User: What surface does this 68-residue minibinder cover on its target, a bacterial Single Cache domain-containing protein?

Target: MRKTLLVMLCTAGIHLTAQAGEFGTAEEAKAMLEKAVTAVEADKASALEKFTKGEDGFKDRDLYPYCGGPDGAFTAHPTLVGKSLKELKDKEGKALGEEIYAKAQPGTISEVSYMWPRPGSDTPVEKVTFVTKAADQVCVVGYYK

Starting binder: GDEELEKLIRKDIAKAIEILKKTAPSYAEFYDEEYIKDVVERAMKENKEKGLTPEELEKFIYFLMPMI

A model of the two together, with the target as the first chain:
């Protein structure tokens, strides 16, 4: 009992403090994507506008959703609505956008991994993006490992 | 004034674009002058409404130009 109680308190304290800091966690990113799906299914146009503006909790630290339509263009993004999401590649030519579209399925959350810089950094680190489909929209929320 | 604020914002945007050119050039190419002008206008509006510190303003610009 003494060892179990001490481990639980230390683990809970350390994890909450560290994970509540500067960057969103995997769990928080997934929860945001689930909220985004619910919003798109309720009112697609209103949801996409809220994602674009970061309203109703659709911006939290480094967490935000973005979406693309059936034609492969962004339909929700703070600045790039109308540009191609599906054709995005990293500097090595990895087809990020095509993988996102290929993995997007309704009722299922999938993952795409790639190397990407944190905001304000020029050093790429691993970023994992959760991917799903809601109505005709491919929607994602990413987090940094 | 507004001209000085815009110059600061454009400096932060240029820094973001240089980072993107090194790490995701196809994404960096989306930010032509029309899209940069939109980022500038939205960053100036946010600063006017909220009175952002320079650090907060830079973070807002990185929200407007986020990665996938």
């Amino acid at each position: 009992m003494r060892k179990t109680l001490l481990v639980m308190l230390c683990t809970a304290g350390i994890h909450l403090t560290a994970q509540a800091g500067e960057f969103g966690t995997a769990e928080e990113a997934k929860a945001m994507l689930e909220k985004a799906v619910t919003a798109v299914e309720a009112d697609k146009a209103s949801a996409l506008e809220k994602f674009t503006k970061g309203e109703d909790g659709f911006k939290d630290r480094d967490l935000y959703p973005y979406c693309g339509g059936p034609d492969g263009a962004f339909t929700a993004h703070p600045t790039l609505v109308g540009k191609s999401l599906k054709e995005l590649k990293d500097k090595e030519g990895k087809a990020l956008g095509e993988e996102i579209y290929a993995k997007a399925q309704p009722g299922t959350i999938s993952e795409v991994s790639y190397m990407w810089p944190r905001p304000g950094s020029d050093t790429p680190v691993e970023k994992v993006t959760f991917v799903t489909k809601a109505a005709d929209q491919v929607c994602v929320v990413g987090y940094y490992k | 004034g507004d001209e000085e604020l815009e110059k600061l914002i454009r400096k932060d945007i240029a820094k973001a674009i240089e980072i993107l050119k090194k790490t995701a050039p196809s994404y960096a190419e989306f930010y032509d002058e029309e899209y940069i002008k939109d980022v500038v206008e939205r960053a100036m509006k946010e600063n006017k409404e909220k009175g952002l510190t320079p650090e907060e303003l830079e973070k807002f610009i990185y929200f407007l130009m986020p990665m996938i």

Model: It mainly covers the target's loops around Thr79 and Leu80, Leu88 to Lys91, and Pro117 to Asp122, along with aromatic strand residues such as Tyr66, Phe74 and Trp116. All structures and binding changes here are computed, and none has been checked by measurement.

User: How do Tyr31Phe and Arg42Pro affect the starting binder's binding strength?

Model: Predicted strength decreases. Binder Tyr31 hydrogen-bonds to target Thr79, and binder Arg42 to the backbone of target Pro78. Both donors disappear, and proline may distort helix 3. The variant has no reliable pose, and neither replacement can be blamed alone.

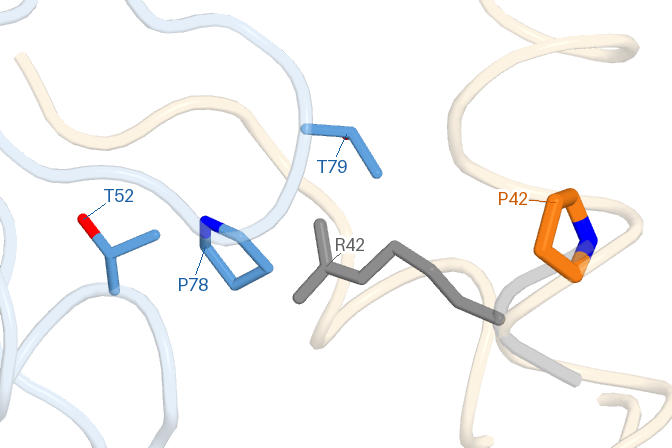
Arg42Pro overlaid on the earlier pose, with the old side chain gray, the new one orange, and target Thr52, Pro78 and Thr79 blue. Here and below, any dashes link polar atoms that lie close in one sampled model; the text counts only contacts that most of the models share.

User: Is it weaker or stronger with Ile19Arg and Phe63Lys?

Model: Weaker, by prediction. Ile19 in helix 1 rests against target Pro117 and Asp122, and Phe63 in helix 4 against target Lys59 and Pro78. Two new positive charges may upset this packing, though the variant cannot be placed with confidence.

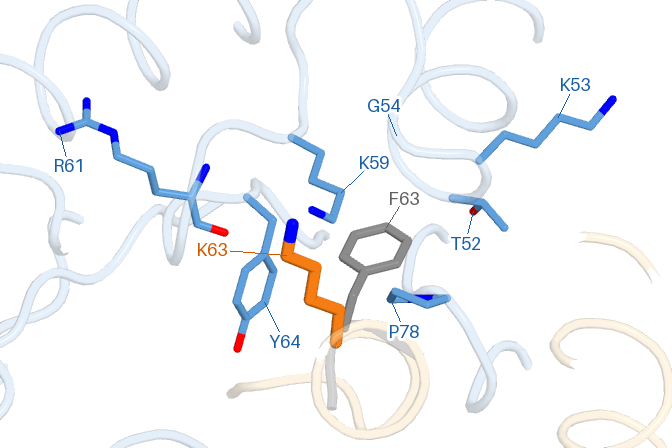
Phe63Lys overlaid on the earlier pose, near target Lys59, Arg61 and Pro78.

User: Is binding gained or reduced with Lys22Tyr and Ser26Phe?

Model: Predicted binding is reduced. Binder Lys22 only grazes target Lys91, while Ser26 in helix 2 hydrogen-bonds to the backbone of target Lys89. A phenyl ring cannot supply that bond and may crowd the loop, but no dependable pose confirms this.

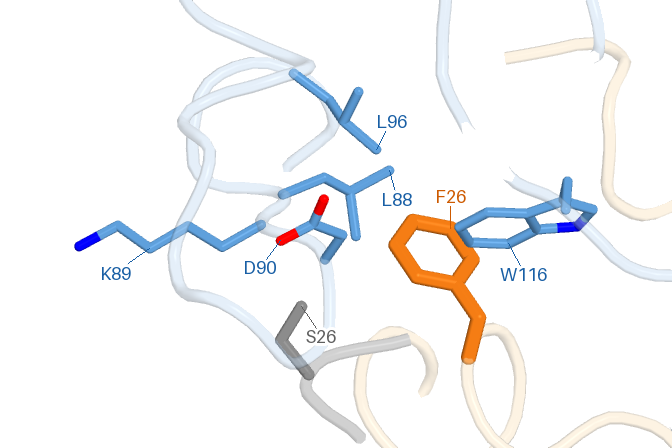
Ser26Phe overlaid on the earlier pose, near target Leu88, Lys89 and Asp90.

User: Would it bind better or worse after Asp38Lys?

Model: Far better, as modelled, so this becomes the working design. In helix 3, aspartate hardly reaches target Thr79, whereas lysine packs against it, probably thanks to its longer chain. Binder Leu64 also gains contact with target Pro78, although binder Arg42 loses its bond there.

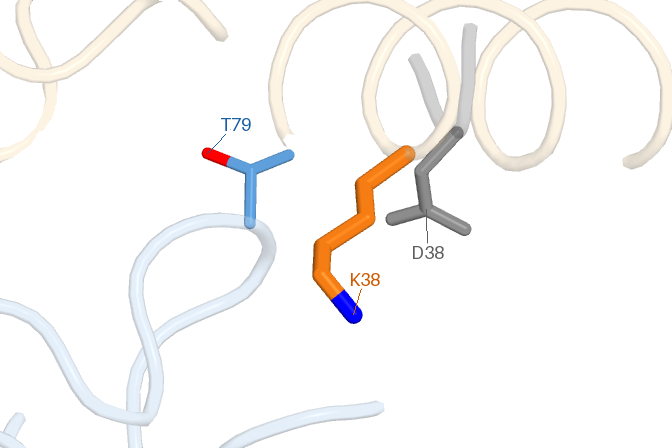
Asp38Lys beside target Thr79.

User: If an Ala24Ile variant were built, would it beat the working design?

Model: Probably not; it is predicted to fall far short. This loop alanine sits against target Trp116. Isoleucine meets target Asp90 instead, the pose shifts, and binder Thr23 leaves target Asp122 and Pro124. The site seems too tight for a branched side chain.

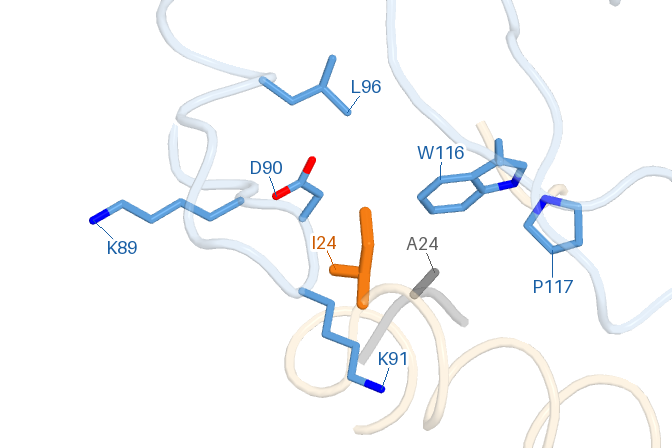
Ala24Ile near target Asp90, Lys91 and Trp116.

User: Is binding up, down or flat after Tyr27Gln and Phe30Leu?

Model: Sharply down, in the prediction. These helix 2 rings cover a largely hydrophobic patch. Glutamine keeps target Leu80 but loses Leu88 and Trp116, and the new leucine also loses target Leu88. Uncovering that patch is a plausible cost.

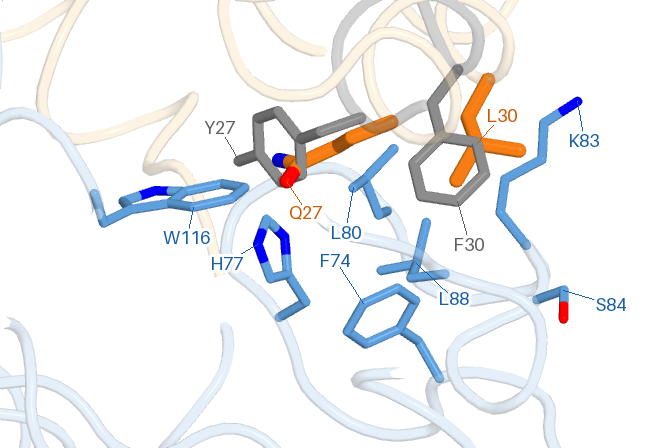
Tyr27Gln and Phe30Leu near target Leu80, Leu88 and Trp116.

User: What impact do Tyr27His and Tyr31Asp have?

Model: Computed binding strength decreases greatly. Histidine retains only target Leu88. Aspartate, in the following binder loop, finds no steady partner where tyrosine bonds to target Thr79 and leans on Leu80. The pose shifts, perhaps because both positions let go of target Leu80.

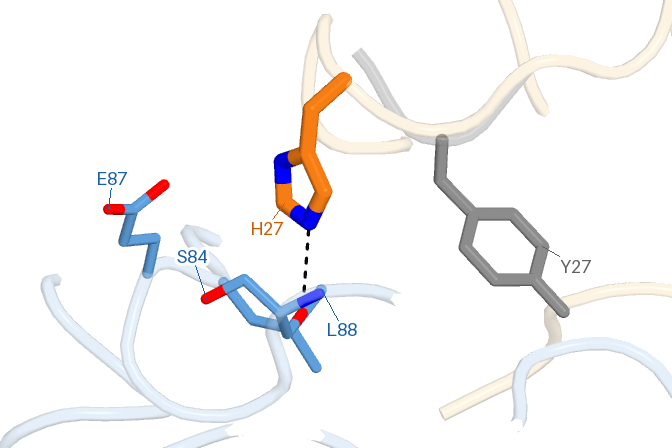
Tyr27His near target Ser84, Glu87 and Leu88, with the old binder overlaid on the new pose.

User: Weaker or stronger with Tyr35Asn and Phe63Glu?

Model: Stronger, by prediction, and both join the working design. In helix 3, asparagine hydrogen-bonds to the target backbone at Thr79 rather than Val81, while still touching Leu80. Glutamate keeps only target Pro119 among the ring's current partners, and binder Arg42 gains a bond to the backbone of target Thr52. This round cannot apportion the credit.

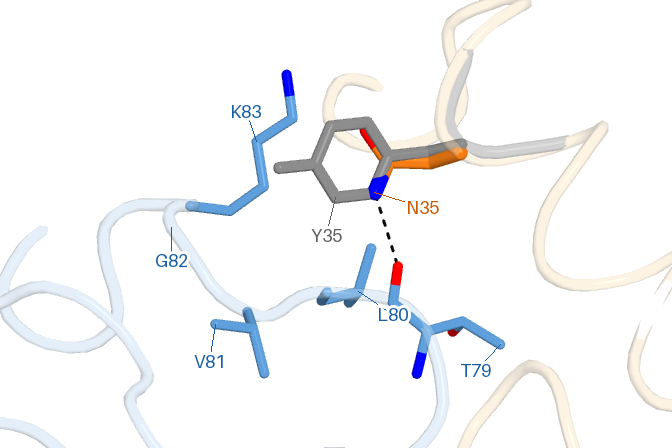
Tyr35Asn near target Thr79, Leu80 and Val81.

User: Is binding gained or reduced with Tyr27Gln and Arg42Val?

Model: Reduced, as computed. Glutamine holds target Trp116 but gives up Leu80 and Leu88. Valine loses the bond to target Thr52 and merely brushes Pro78 and Thr79. A polar amide may be a poor match for the hydrophobic patch.

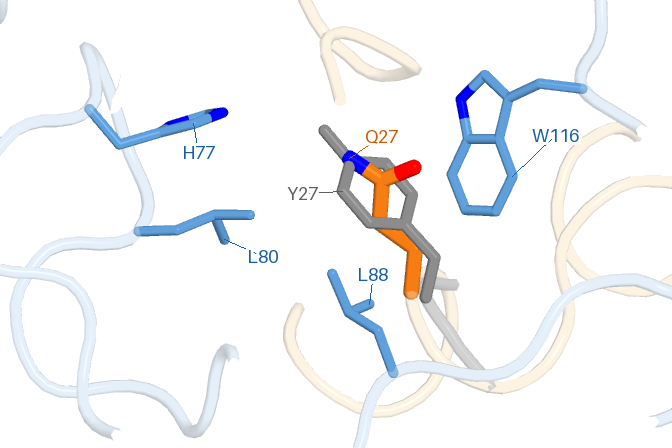
Tyr27Gln near target Leu80, Leu88 and Trp116.

User: Would it bind better or worse after Pro66Gln?

Model: Neither; predicted binding is similar. This loop position keeps its backbone bond to target Trp116, and glutamine adds bonds to target Lys91 and the Ser121 backbone. Losses elsewhere, including binder Lys22's backbone bond to target Lys91, may offset them. Proline stays.

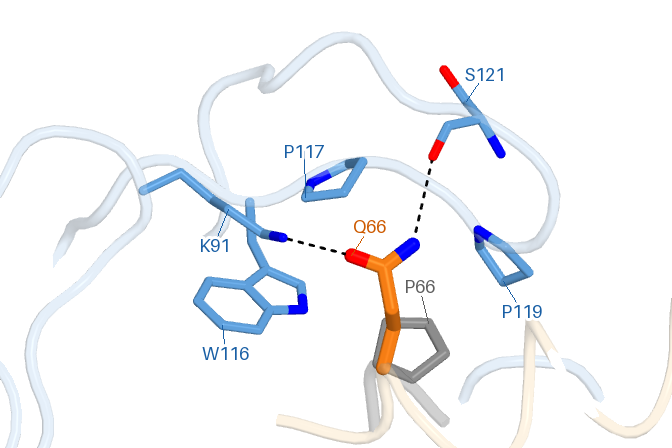
Pro66Gln near target Lys91, Trp116 and Ser121.

User: Would Ile19Arg together with Pro66Gln beat the working design?

Model: Probably not; they are predicted to be even, and neither replacement is kept. Arginine trades packing on target Gly120 for a salt bridge with Asp122, while glutamine bonds to the target backbone at Gly120 and Ser121. Such polar contacts may only repay the cost of shedding water.

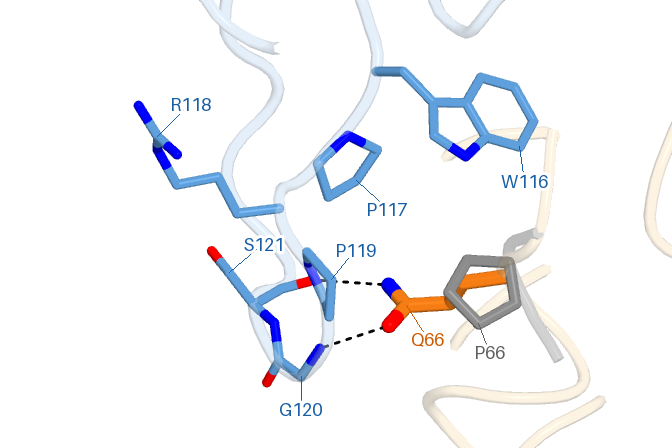
Pro66Gln near target Trp116, Gly120 and Ser121.

User: Up, down or flat after Tyr27Pro and Ile68Pro?

Model: Far down, by prediction, with no trustworthy pose. The binder's terminal Ile68 nestles among target Tyr66, Phe74, Leu88 and Trp116, its backbone bonding to target Tyr64 and Lys127. Proline could disturb that anchor, while the other proline removes a packing ring and may bend helix 2.

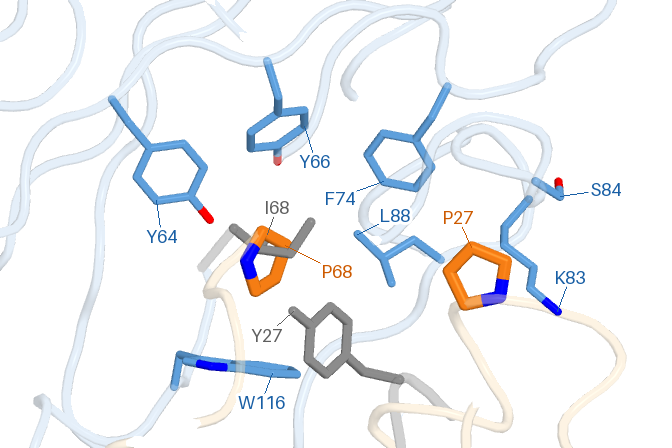
Ile68Pro and Tyr27Pro near target Tyr66, Phe74, Leu88 and Trp116.

User: What do Tyr27Leu and Arg42Val do to binding strength?

Model: Predicted strength increases, and both enter the working design. Leucine keeps only target Trp116, valine gives up the bond to target Thr52, and binder Ala24 gains target Pro117. These contacts hardly explain the gain. Still, Arg42Val loses when paired with Tyr27Gln on the same background, so leucine outperforms glutamine here, plausibly by being nonpolar.

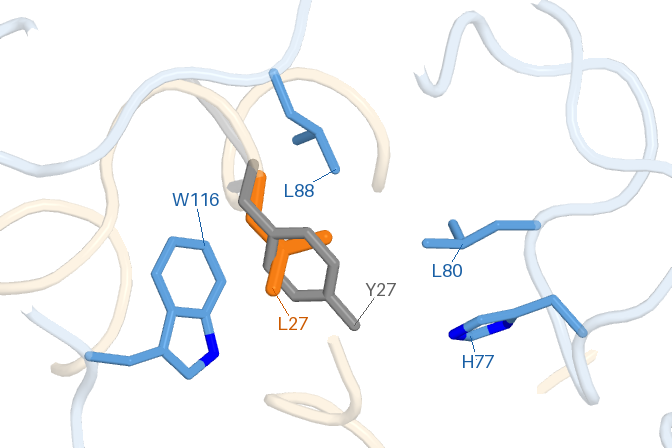
Tyr27Leu near target Leu80, Leu88 and Trp116.

User: Weaker or stronger with Val39Tyr?

Model: Much weaker, as modelled. Either side chain packs against target Thr79 from helix 3, but with tyrosine, binder Ile19, Lys22 and Ala24 lose their respective links to target Gly120, Lys91 and Pro117. The bulky ring may disturb how the helices sit together.

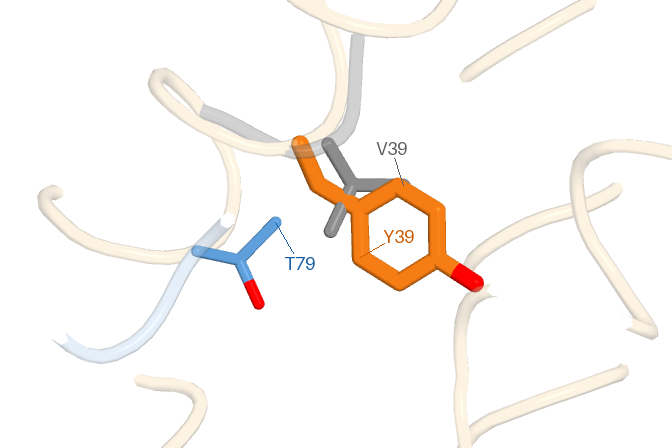
Val39Tyr beside target Thr79.

User: Is binding gained or reduced with Thr23Tyr and Met67Ile?

Model: Greatly reduced, according to the prediction. Both sit in binder loops. Tyrosine gains target Trp116 but drops Asp122. Methionine lies along target Lys59, Tyr64 and Pro78 with a backbone bond to His77, whereas isoleucine just touches target Tyr66 and His77. Either change of shape could be responsible.

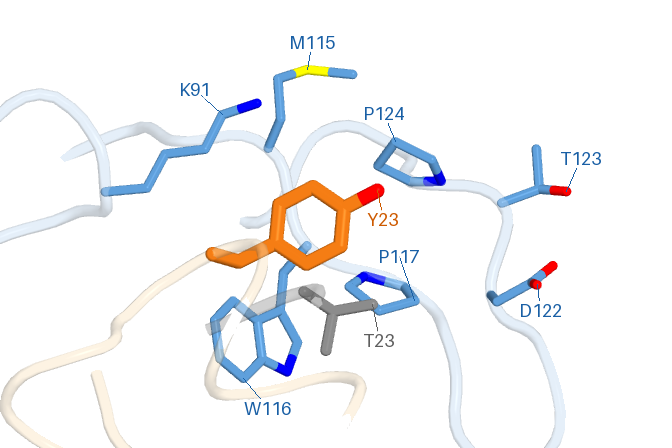
Thr23Tyr near target Trp116, Pro117, Asp122 and Pro124.

User: Better or worse after Phe30Leu alone?

Model: Neither; binding is expected to be similar, and phenylalanine stays. Leucine keeps target Leu80 and Lys83 while losing Ser84 and Leu88, and binder Asn35 regains target Leu80. This suggests Tyr27Gln drives the earlier loss with Phe30Leu, though the background differs.

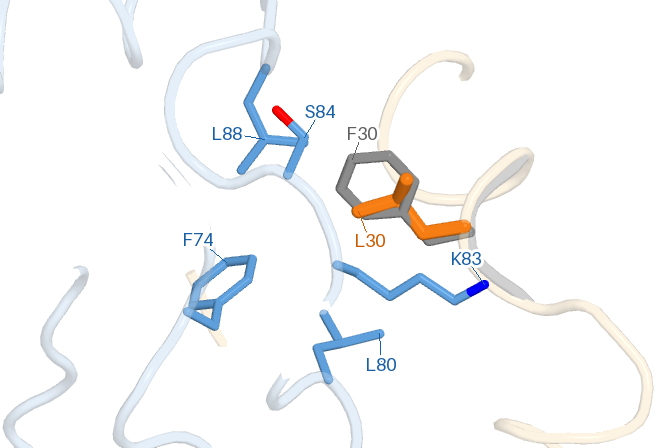
Phe30Leu near target Leu80, Lys83, Ser84 and Leu88.

User: Would a variant with Val39Ile and Pro66Ser beat the working design?

Model: Probably not; it is computed to fall far behind. Isoleucine still touches target Thr79, and serine keeps the backbone bond to target Trp116, so local contacts offer no explanation. Farther away, binder Lys22 loses its bond to target Lys91 and binder Thr23 leaves target Pro117, perhaps through added bulk or a looser tail.

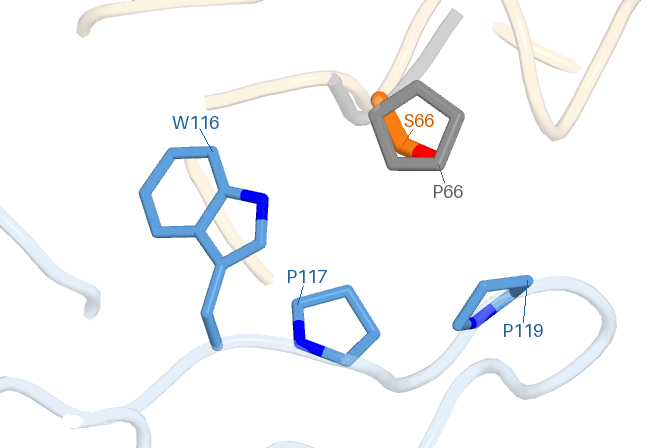
Pro66Ser near target Trp116, Pro117 and Pro119.

User: Up, down or flat after Ala24Gln?

Model: Down, in the prediction. Glutamine keeps alanine's contacts with target Trp116 and Pro117 and adds bonds to the target backbone at Lys91 and Met115. However, binder Ile19 and Tyr62 leave target Gly120, and binder Thr23 leaves target Pro117. A larger residue again seems to displace its neighbours.

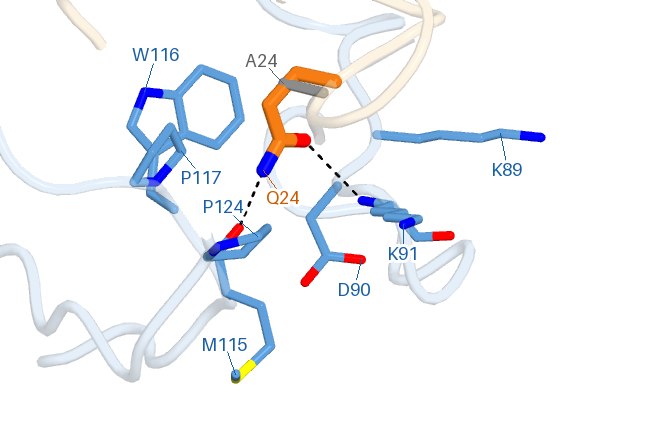
Ala24Gln near target Lys91, Met115, Trp116 and Pro117.

User: Which design is best overall?

Model: The one carrying Tyr27Leu, Tyr35Asn, Asp38Lys, Arg42Val and Phe63Glu. It is predicted to bind far better than the start, with a confidently modelled interface.

Its sequence: GDEELEKLIRKDIAKAIEILKKTAPSLAEFYDEENIKKVVEVAMKENKEKGLTPEELEKFIYELMPMI

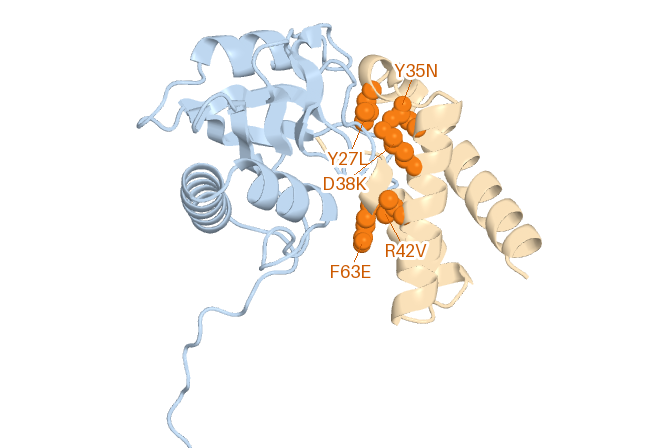
The final complex, with the target pale blue, the binder pale orange and side chains that differ from the start as orange spheres.

User: What does this target want from a binder?

Model: The predictions favor nonpolar cover for target Trp116 and the nearby leucines. On the binder, that means a small Ala24, leucine rather than glutamine at 27, phenylalanine or leucine at 30, and Ile68 tucked among the target's aromatics. The binder's tail, Pro66 to Ile68, adds backbone hydrogen bonds.

Around target Thr79, they favor lysine over aspartate at binder position 38, the clearest single gain, and a compact Val39, with binder Tyr31 and Asn35 supplying hydrogen bonds. Binder Thr23 and Ser26 hold the target's other loops, though neither is tested alone.

They disfavor larger side chains at binder positions 24 and 39, and every pair that puts a polar residue at 27 or a proline into a helix. Extra polar bonds from binder positions 19, 24 and 66 bring no predicted gain, so preserving the surrounding fit appears to matter more than adding bonds.